Nanobody substitutions at a helical site on transaldolase

This site on Pristionchus transaldolase poses a mixed chemical problem. Its helices and tail display leucines, isoleucines and a tryptophan among acidic side chains, so a binder must cover greasy surface while leaving nearby charges paired or in water. All structures and binding outcomes here are computed rather than measured.

Target sequence: MALSSTKVTPDIIEKFNAGKILLKANPTLLDETIGKLSPAAQEPAKKYRDMILKDDVDLEKFMSGGNAIKAGCSSAVQKELEGFKFDFGDILSLW

Starting nanobody: QVQLQESGGGLVQAGGSLRLSCAASGYTSSIIVMGWYRQAPGKEREFVAAILNPGNTRYADSVKGRFTISRDNAKNTVYLQMNSLKPEDTAVYYCAAKGLSRGASQYWGQGTQVTVSS

In silico complex, binder last:
């Protein structure tokens, strides 16, 4: 599931909240996925992860903050970050 | 590198109960989500219930209040307690698991038939 351009629904909110739970319980959950990214994309991806971990960052704040991070990136890095978001959504594909 | 073995299916009258089991073996420490899906003849496979490795659960609306997913970590086994069964619950029930991203994939069991007679 892509989080970056999808209309907010109760189902997507529930998946985002499940993602927070998983990442808090499994701190290395995203390490491999981030490690596959180019060096230039890794720092933005870590910023996405850090937002997910913050208790006061809901889906709306995550989308808004994520758009700001993406706006500062080259088009090549933006393409990588879209793939990263898809991989994170795939982790929750059975949820 | 994870194998799932389902059991507990069978024939039951409407209003009855069944408990499905799904025993996981292999590299089970990588599993972060386990769940149940079902497929009735001529229909697409649909979500039933899932449990995250911290213990959080989710249910399809059609089974909320009647089905309970649970886990026994010592046995690496997930259960689906199905109460107040209806003929509409008739399907092949599949256990599924998702591991960590590297080397991880969805793993599926063989399926177990649940038939609810009216």
């Amino acid at each position: 599931m892509a989080l970056s351009s999808t209309k907010v629904t109760p189902d997507i909110i529930e998946k985002f909240n499940a993602g927070k739970i998983l990442l808090k319980a499994n701190p290395t959950l995203l390490d491999e996925t981030i490690g596959k990214l180019s060096p230039a994309a890794q720092e933005p991806a870590k910023k996405y992860r850090d937002m997910i971990l913050k208790d006061d960052v809901d889906l709306e704040k995550f989308m808004s903050g994520g758009n700001a991070i993406k706006a500062g990136c080259s088009s090549a890095v933006q393409k990588e970050l879209e793939g990263f978001k898809f991989d994170f959504g795939d982790i929750l594909s059975l949820w | 590198q994870v194998q799932l073995q389902e059991s507990g299916g069978g024939l039951v009258q409407a209003g009855g109960s069944l408990r499905l089991s799904c025993a996981a073996s292999g590299y089970t420490s990588s599993i972060i989500v386990m769940g149940w899906y079902r497929q009735a003849p001529g229909k697409e496979r649909e979500f039933v219930a899932a449990i995250l490795n911290p213990g959080n659960t989710r249910y399809a609306d059609s089974v909320k209040g009647r089905f309970t997913i649970s886990r026994d970590n010592a046995k690496n086994t997930v259960y689906l307690q199905m109460n107040s069964l209806k003929p509409e619950d008739t399907a092949v029930y599949y256990c599924a698991a998702k591991g960590l991203s590297r080397g991880a994939s969805q793993y599926w069991g063989q399926g177990t038939q649940v038939t609810v007679s009216s």

Numbering runs sequentially along each chain instead of following an antibody scheme. Each design is compared with the parent sequence, meaning the best one so far. Substitutions are always in the binder, whose variable loops are CDR1, CDR2 and CDR3.

1. Q: What do S101R and A104I do in CDR3? A: They are predicted to boost binding and enter the parent sequence. Binder Ala104 has no lasting contact, whereas Ile104 rests against target Asp87 and Ile91. Position 101 only grazes target Glu32 either way. Binder Leu100 also gains target Ile91, and the binder's Gly103 backbone hydrogen-bonds to target Glu32. Added nonpolar burial plausibly helps, though neither substitution is tested alone.

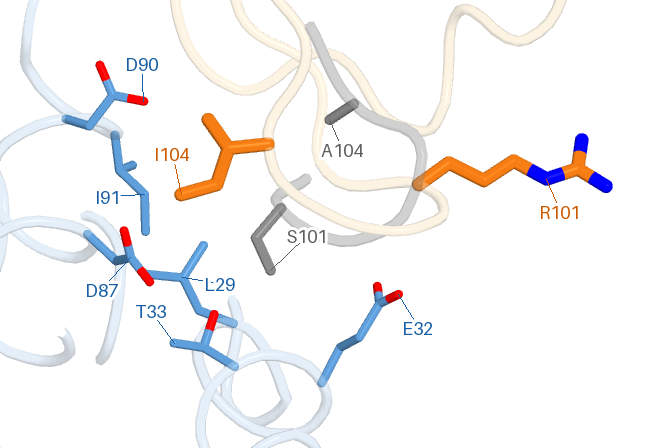
A104I and S101R, with old side chains gray and new ones orange, near target Glu32, Asp87 and Ile91 in blue. Throughout, dashed lines are the polar contacts of just the one model drawn; the discussion ignores those that don't recur across predictions.

2. Q: How do N53Q and N56L fare in CDR2? A: They are predicted to weaken binding greatly, and the complex cannot be modelled reliably. In the parent sequence, Asn53 hydrogen-bonds to target Asn26 and Asn56 touches target Ile21. A longer amide may misalign that bond, or leucine may fit poorly.

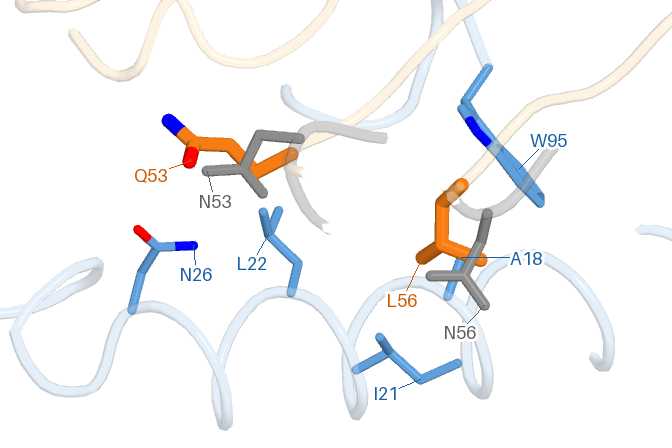
N56L and N53Q near target Ile21 and Asn26.

3. Q: What follows from V33I in CDR1 and L52V in CDR2? A: Predicted binding diminishes sharply, leaving no dependable arrangement. Binder Val33 originally just brushes the target, while Leu52 nestles among target Ala18, Ile21, Leu22 and Trp95. Valine may be too short to fill that space.

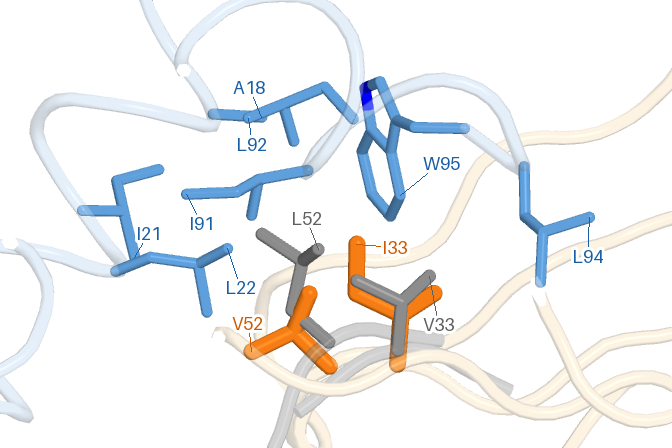
L52V and V33I, overlaid on the earlier design's pose, near target Leu22, Leu94 and Trp95.

4. Q: What about A50H with R58K in CDR2? A: This design is predicted to weaken binding severely, and its placement is uncertain. Binder Ala50 and Arg58 both originally touch target Trp95, with the arginine also forming salt bridges to target Asp11 and Glu14. Histidine may crowd the tryptophan, though the substitutions are not separated here.

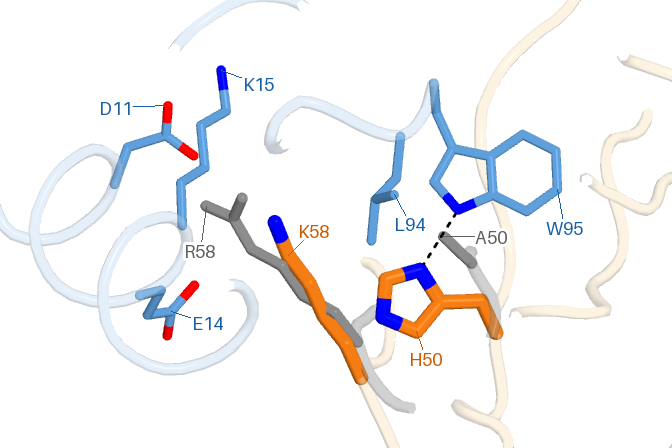
R58K and A50H near target Asp11, Glu14 and Trp95.

5. Q: How does L52F with N56V compare? A: A large loss of binding is predicted, without a trustworthy structure. Phenylalanine is hydrophobic like leucine, but its ring may not fit between the target helix and Trp95. Valine also replaces the amide beside target Ile21.

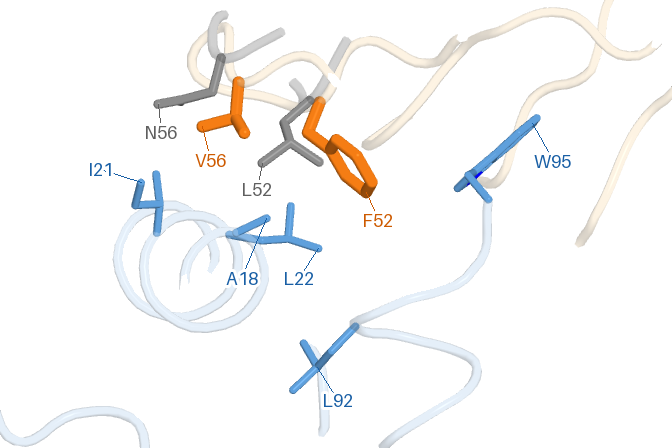
L52F and N56V near target Ile21, Leu22 and Trp95.

6. Q: What happens with P54E in CDR2 and R102K in CDR3? A: They are predicted to diminish binding greatly, and no clear binding geometry emerges. Binder Pro54 originally lies against target Ile21 and Ala25, so glutamate may loosen the loop and bring charge to a nonpolar patch. Binder Arg102 bonds to target Glu32 through its backbone, which lysine could also do.

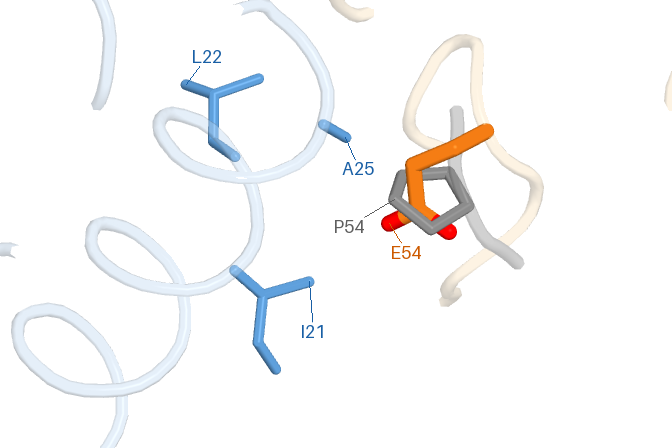
P54E near target Ile21, Leu22 and Ala25.

7. Q: What is the effect of L52D with G103V? A: Binding is predicted to weaken sharply, with the binder's position unresolved. Aspartate puts a charge where leucine meets hydrophobic target residues, which is probably costly. Valine may also restrict the backbone shape that lets binder Gly103 bond to target Glu32.

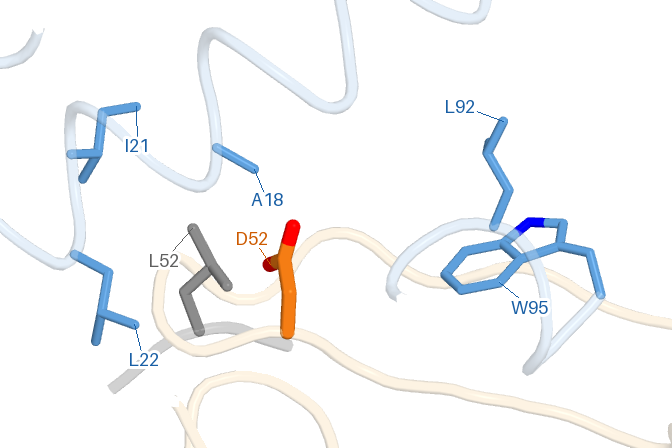
L52D near target Ala18, Leu22 and Trp95.

8. Q: How do I32V in CDR1 and R102K fare? A: They are predicted to strengthen binding and are carried forward. Although smaller, binder Val32 keeps target Leu22 and adds target Leu29, perhaps by seating differently. Binder Lys102 retains the backbone bond to target Glu32, which suggests that P54E is the main liability in design 6.

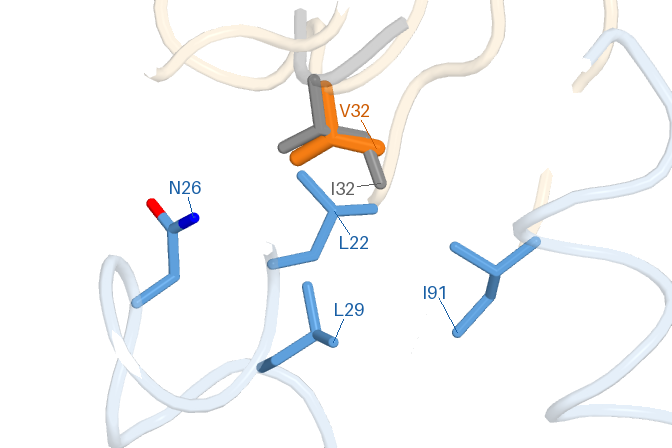
I32V near target Leu22 and Leu29.

9. Q: What do P54T and Q106E do? A: They are predicted to diminish binding. Binder Thr54 touches target Ile21 in place of proline's current partners, Leu22 and Ala25, and binder Asn53 loses its bond to target Asn26. In CDR3, Glu106 gives up glutamine's hydrogen bond to target Ser93 and only skims target Leu94. Either change could contribute.

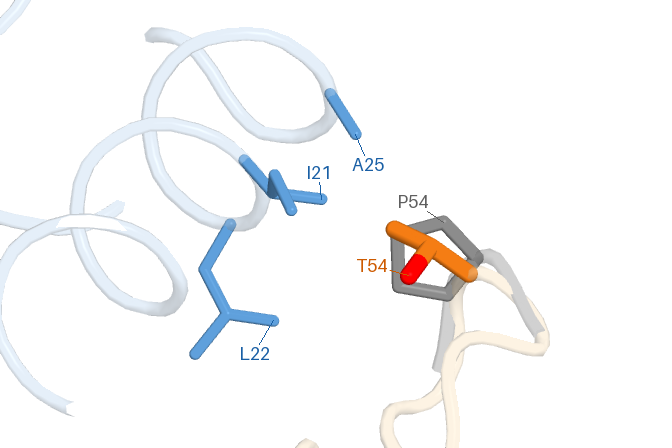
P54T near target Ile21, Leu22 and Ala25.

10. Q: And P54T with N56Y? A: Predicted binding weakens greatly. Tyrosine extends beyond target Ile21 to Ala18 and Trp95, but threonine again shifts to target Ile21. Binder Leu52 loses target Leu22, while binder Asn53 and Lys98 lose hydrogen bonds to target Asn26 and the Asp90 backbone, respectively. The ring's contacts apparently do not compensate.

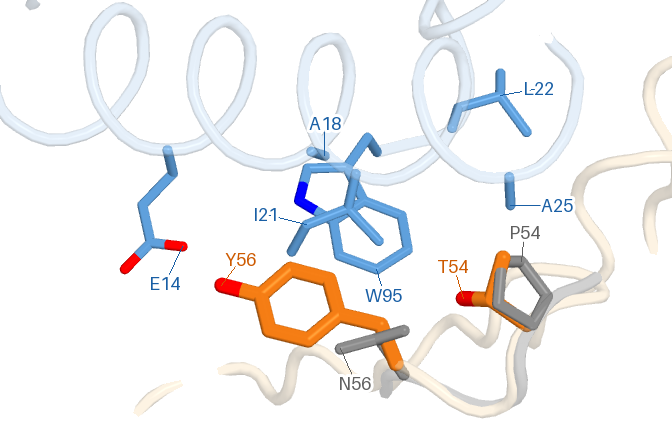
N56Y and P54T near target Ala18, Ile21 and Trp95.

11. Q: What results from N56Y with Q106E? A: The pair is predicted to diminish binding substantially. Binder Tyr56 adds target Trp95, and binder Glu106 keeps target Leu94 but loses the bond to Ser93. Binder Asn53 releases target Asn26 even with Pro54 present, so bulk at position 56 may displace CDR2.

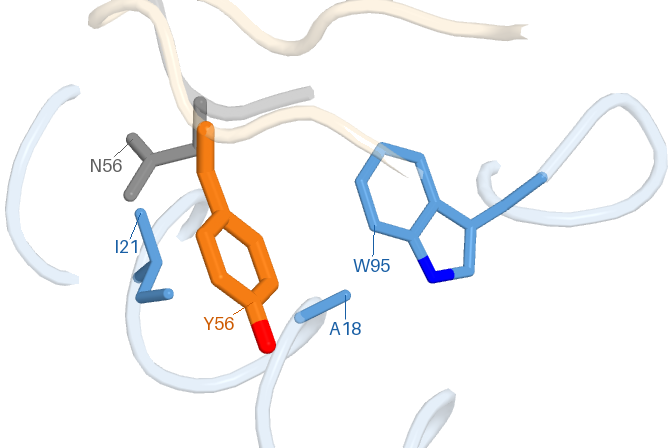
N56Y near target Ala18, Ile21 and Trp95.

12. Q: How does V32E with K102F perform? A: It is predicted to weaken binding severely. The new glutamate lies among target Leu22, Leu29 and Ile91, where shedding water is probably costly. Phenylalanine touches target Glu32 and Lys36, but the backbone bonds from binder positions 102 and 103 disappear, as does the bond to target Asn26.

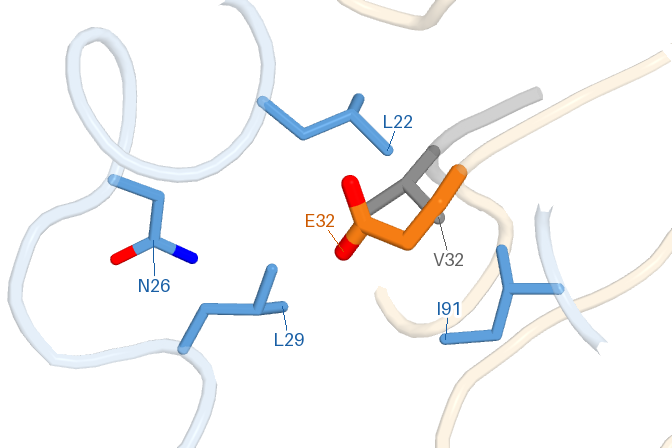
V32E near target Leu22, Leu29 and Ile91.

13. Q: What about P54T with G99A in CDR3? A: Binding is predicted to diminish sharply. Neither residue at binder position 99 holds a contact, and threonine again moves to target Ile21. Hydrogen bonds to target Asn26 and Glu32 vanish, suggesting that both loops shift.

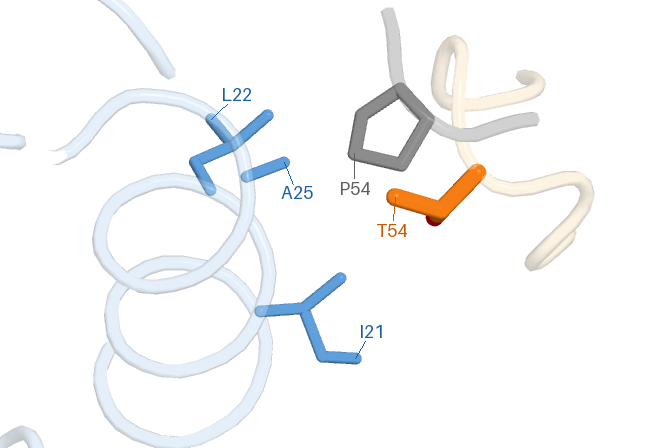
P54T beside target Ile21, Leu22 and Ala25.

14. Q: What do L52I and R101T do? A: They are predicted to weaken binding greatly, yielding no reliable complex. Binder Arg101 has only a glancing contact with target Glu32 to lose. Isoleucine matches leucine's size but branches nearer the backbone, which may spoil the fit against target Leu22 and Trp95.

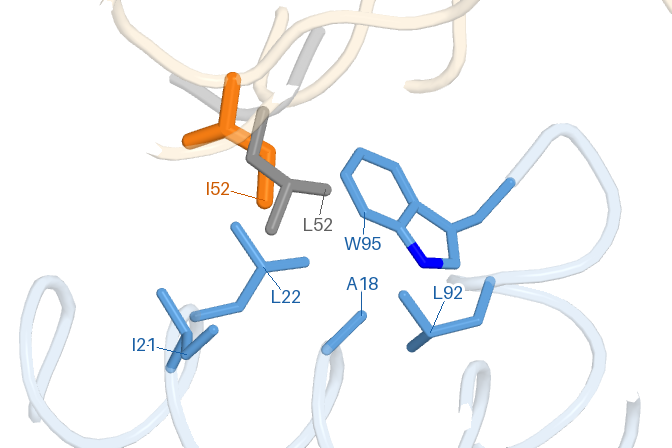
L52I, overlaid on the earlier design's pose, near target Ile21, Leu22 and Trp95.

15. Q: How do R58K, G99A and Q106E fare together? A: They are predicted to boost binding and join the parent sequence. Binder Lys58 keeps the salt bridge to target Glu14, plus the packing and backbone bond with target Trp95, but loses target Asp11. Binder Ala99 makes no stable contact, and Glu106 keeps target Leu94 without bonding to Ser93. These contacts do not explain the gain. Each substitution also appears in a poorer design, so its companions matter.

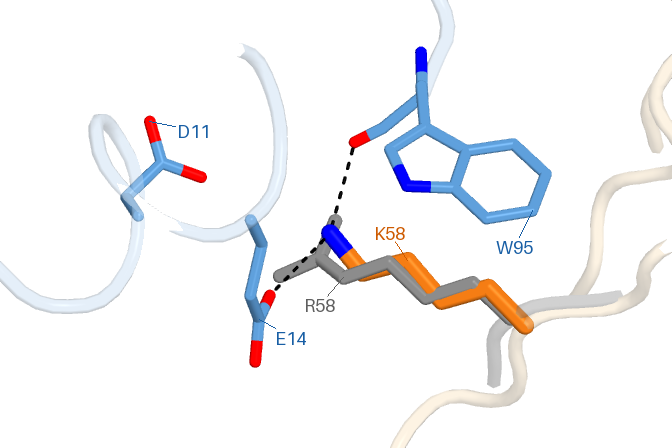
R58K near target Asp11, Glu14 and Trp95.

16. Q: What follows from L100T and R101D in CDR3? A: Predicted binding diminishes. Leucine covers target Leu29 and Ile91, whereas threonine scarcely reaches Leu29. Aspartate loses arginine's light contact with target Glu32, and binder Lys102 loses its backbone bond there. Reduced burial and charge repulsion are both plausible causes.

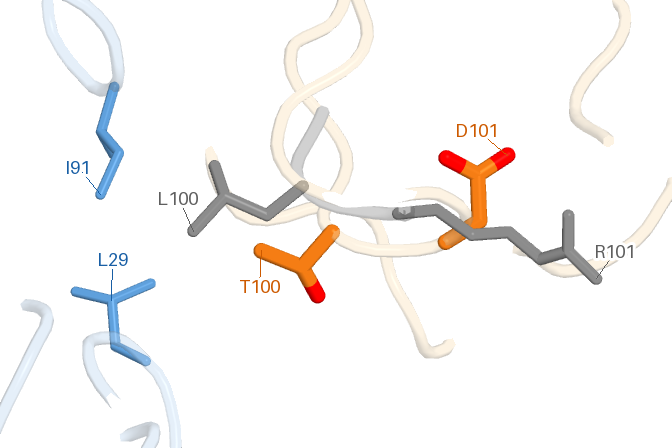
L100T and R101D near target Leu29 and Ile91.

17. Q: What is the effect of N56F with L100V? A: They are predicted to weaken binding greatly. Phenylalanine still meets target Ile21, and valine still meets target Leu29 and Ile91. However, binder Leu52, Asn53 and Glu106 lose target Leu22, Asn26 and Leu94, respectively. As with tyrosine, a ring at position 56 may unsettle its neighbours.

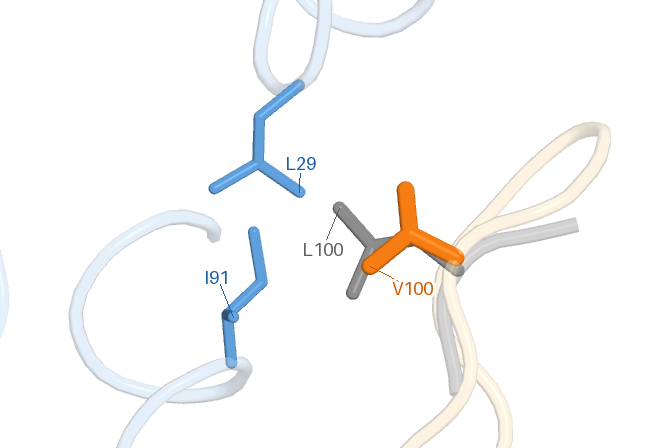
L100V near target Leu29 and Ile91.

Design 15 is the best overall and is predicted to bind far better than the starting nanobody, with a confidently modelled interface. It carries I32V, R58K, G99A, S101R, R102K, A104I and Q106E.

Final sequence: QVQLQESGGGLVQAGGSLRLSCAASGYTSSIVVMGWYRQAPGKEREFVAAILNPGNTKYADSVKGRFTISRDNAKNTVYLQMNSLKPEDTAVYYCAAKALRKGISEYWGQGTQVTVSS

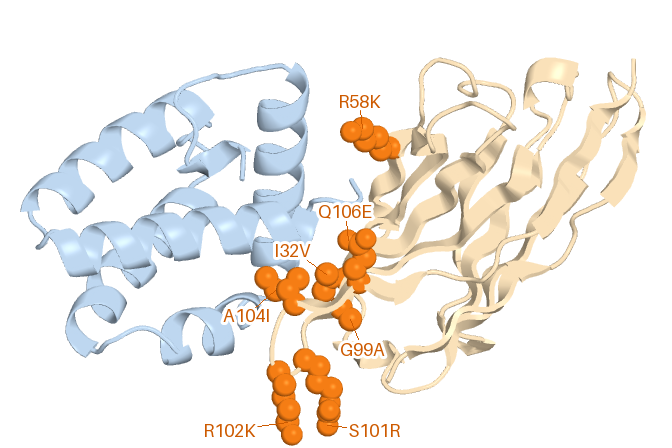
The final complex, with the target pale blue, the binder pale orange and side chains that differ from the start as orange spheres.

For this target, the predictions favor closely fitting nonpolar side chains, although grouped substitutions make individual preferences tentative. Binder Leu52 and Pro54 cover the target helix around Leu22, while binder Val32, Leu100 and Ile104 cover target Leu22, Leu29 and Ile91. At the target's tail, Trp95 meets the small binder Ala50, and Leu94 meets binder Tyr37, Ala96, Glu106 and Trp108.

Around these patches, the predictions favor well-placed polar partners: binder Asn53 for target Asn26, binder Lys58 and Lys98 for target Glu14 and Asp90, and the binder backbone at 102 and 103 for target Glu32. They disfavor replacing binder Leu52 or Pro54, putting hydrophobic or aromatic groups at 56, shortening Leu100, and placing acidic side chains against the nonpolar patches.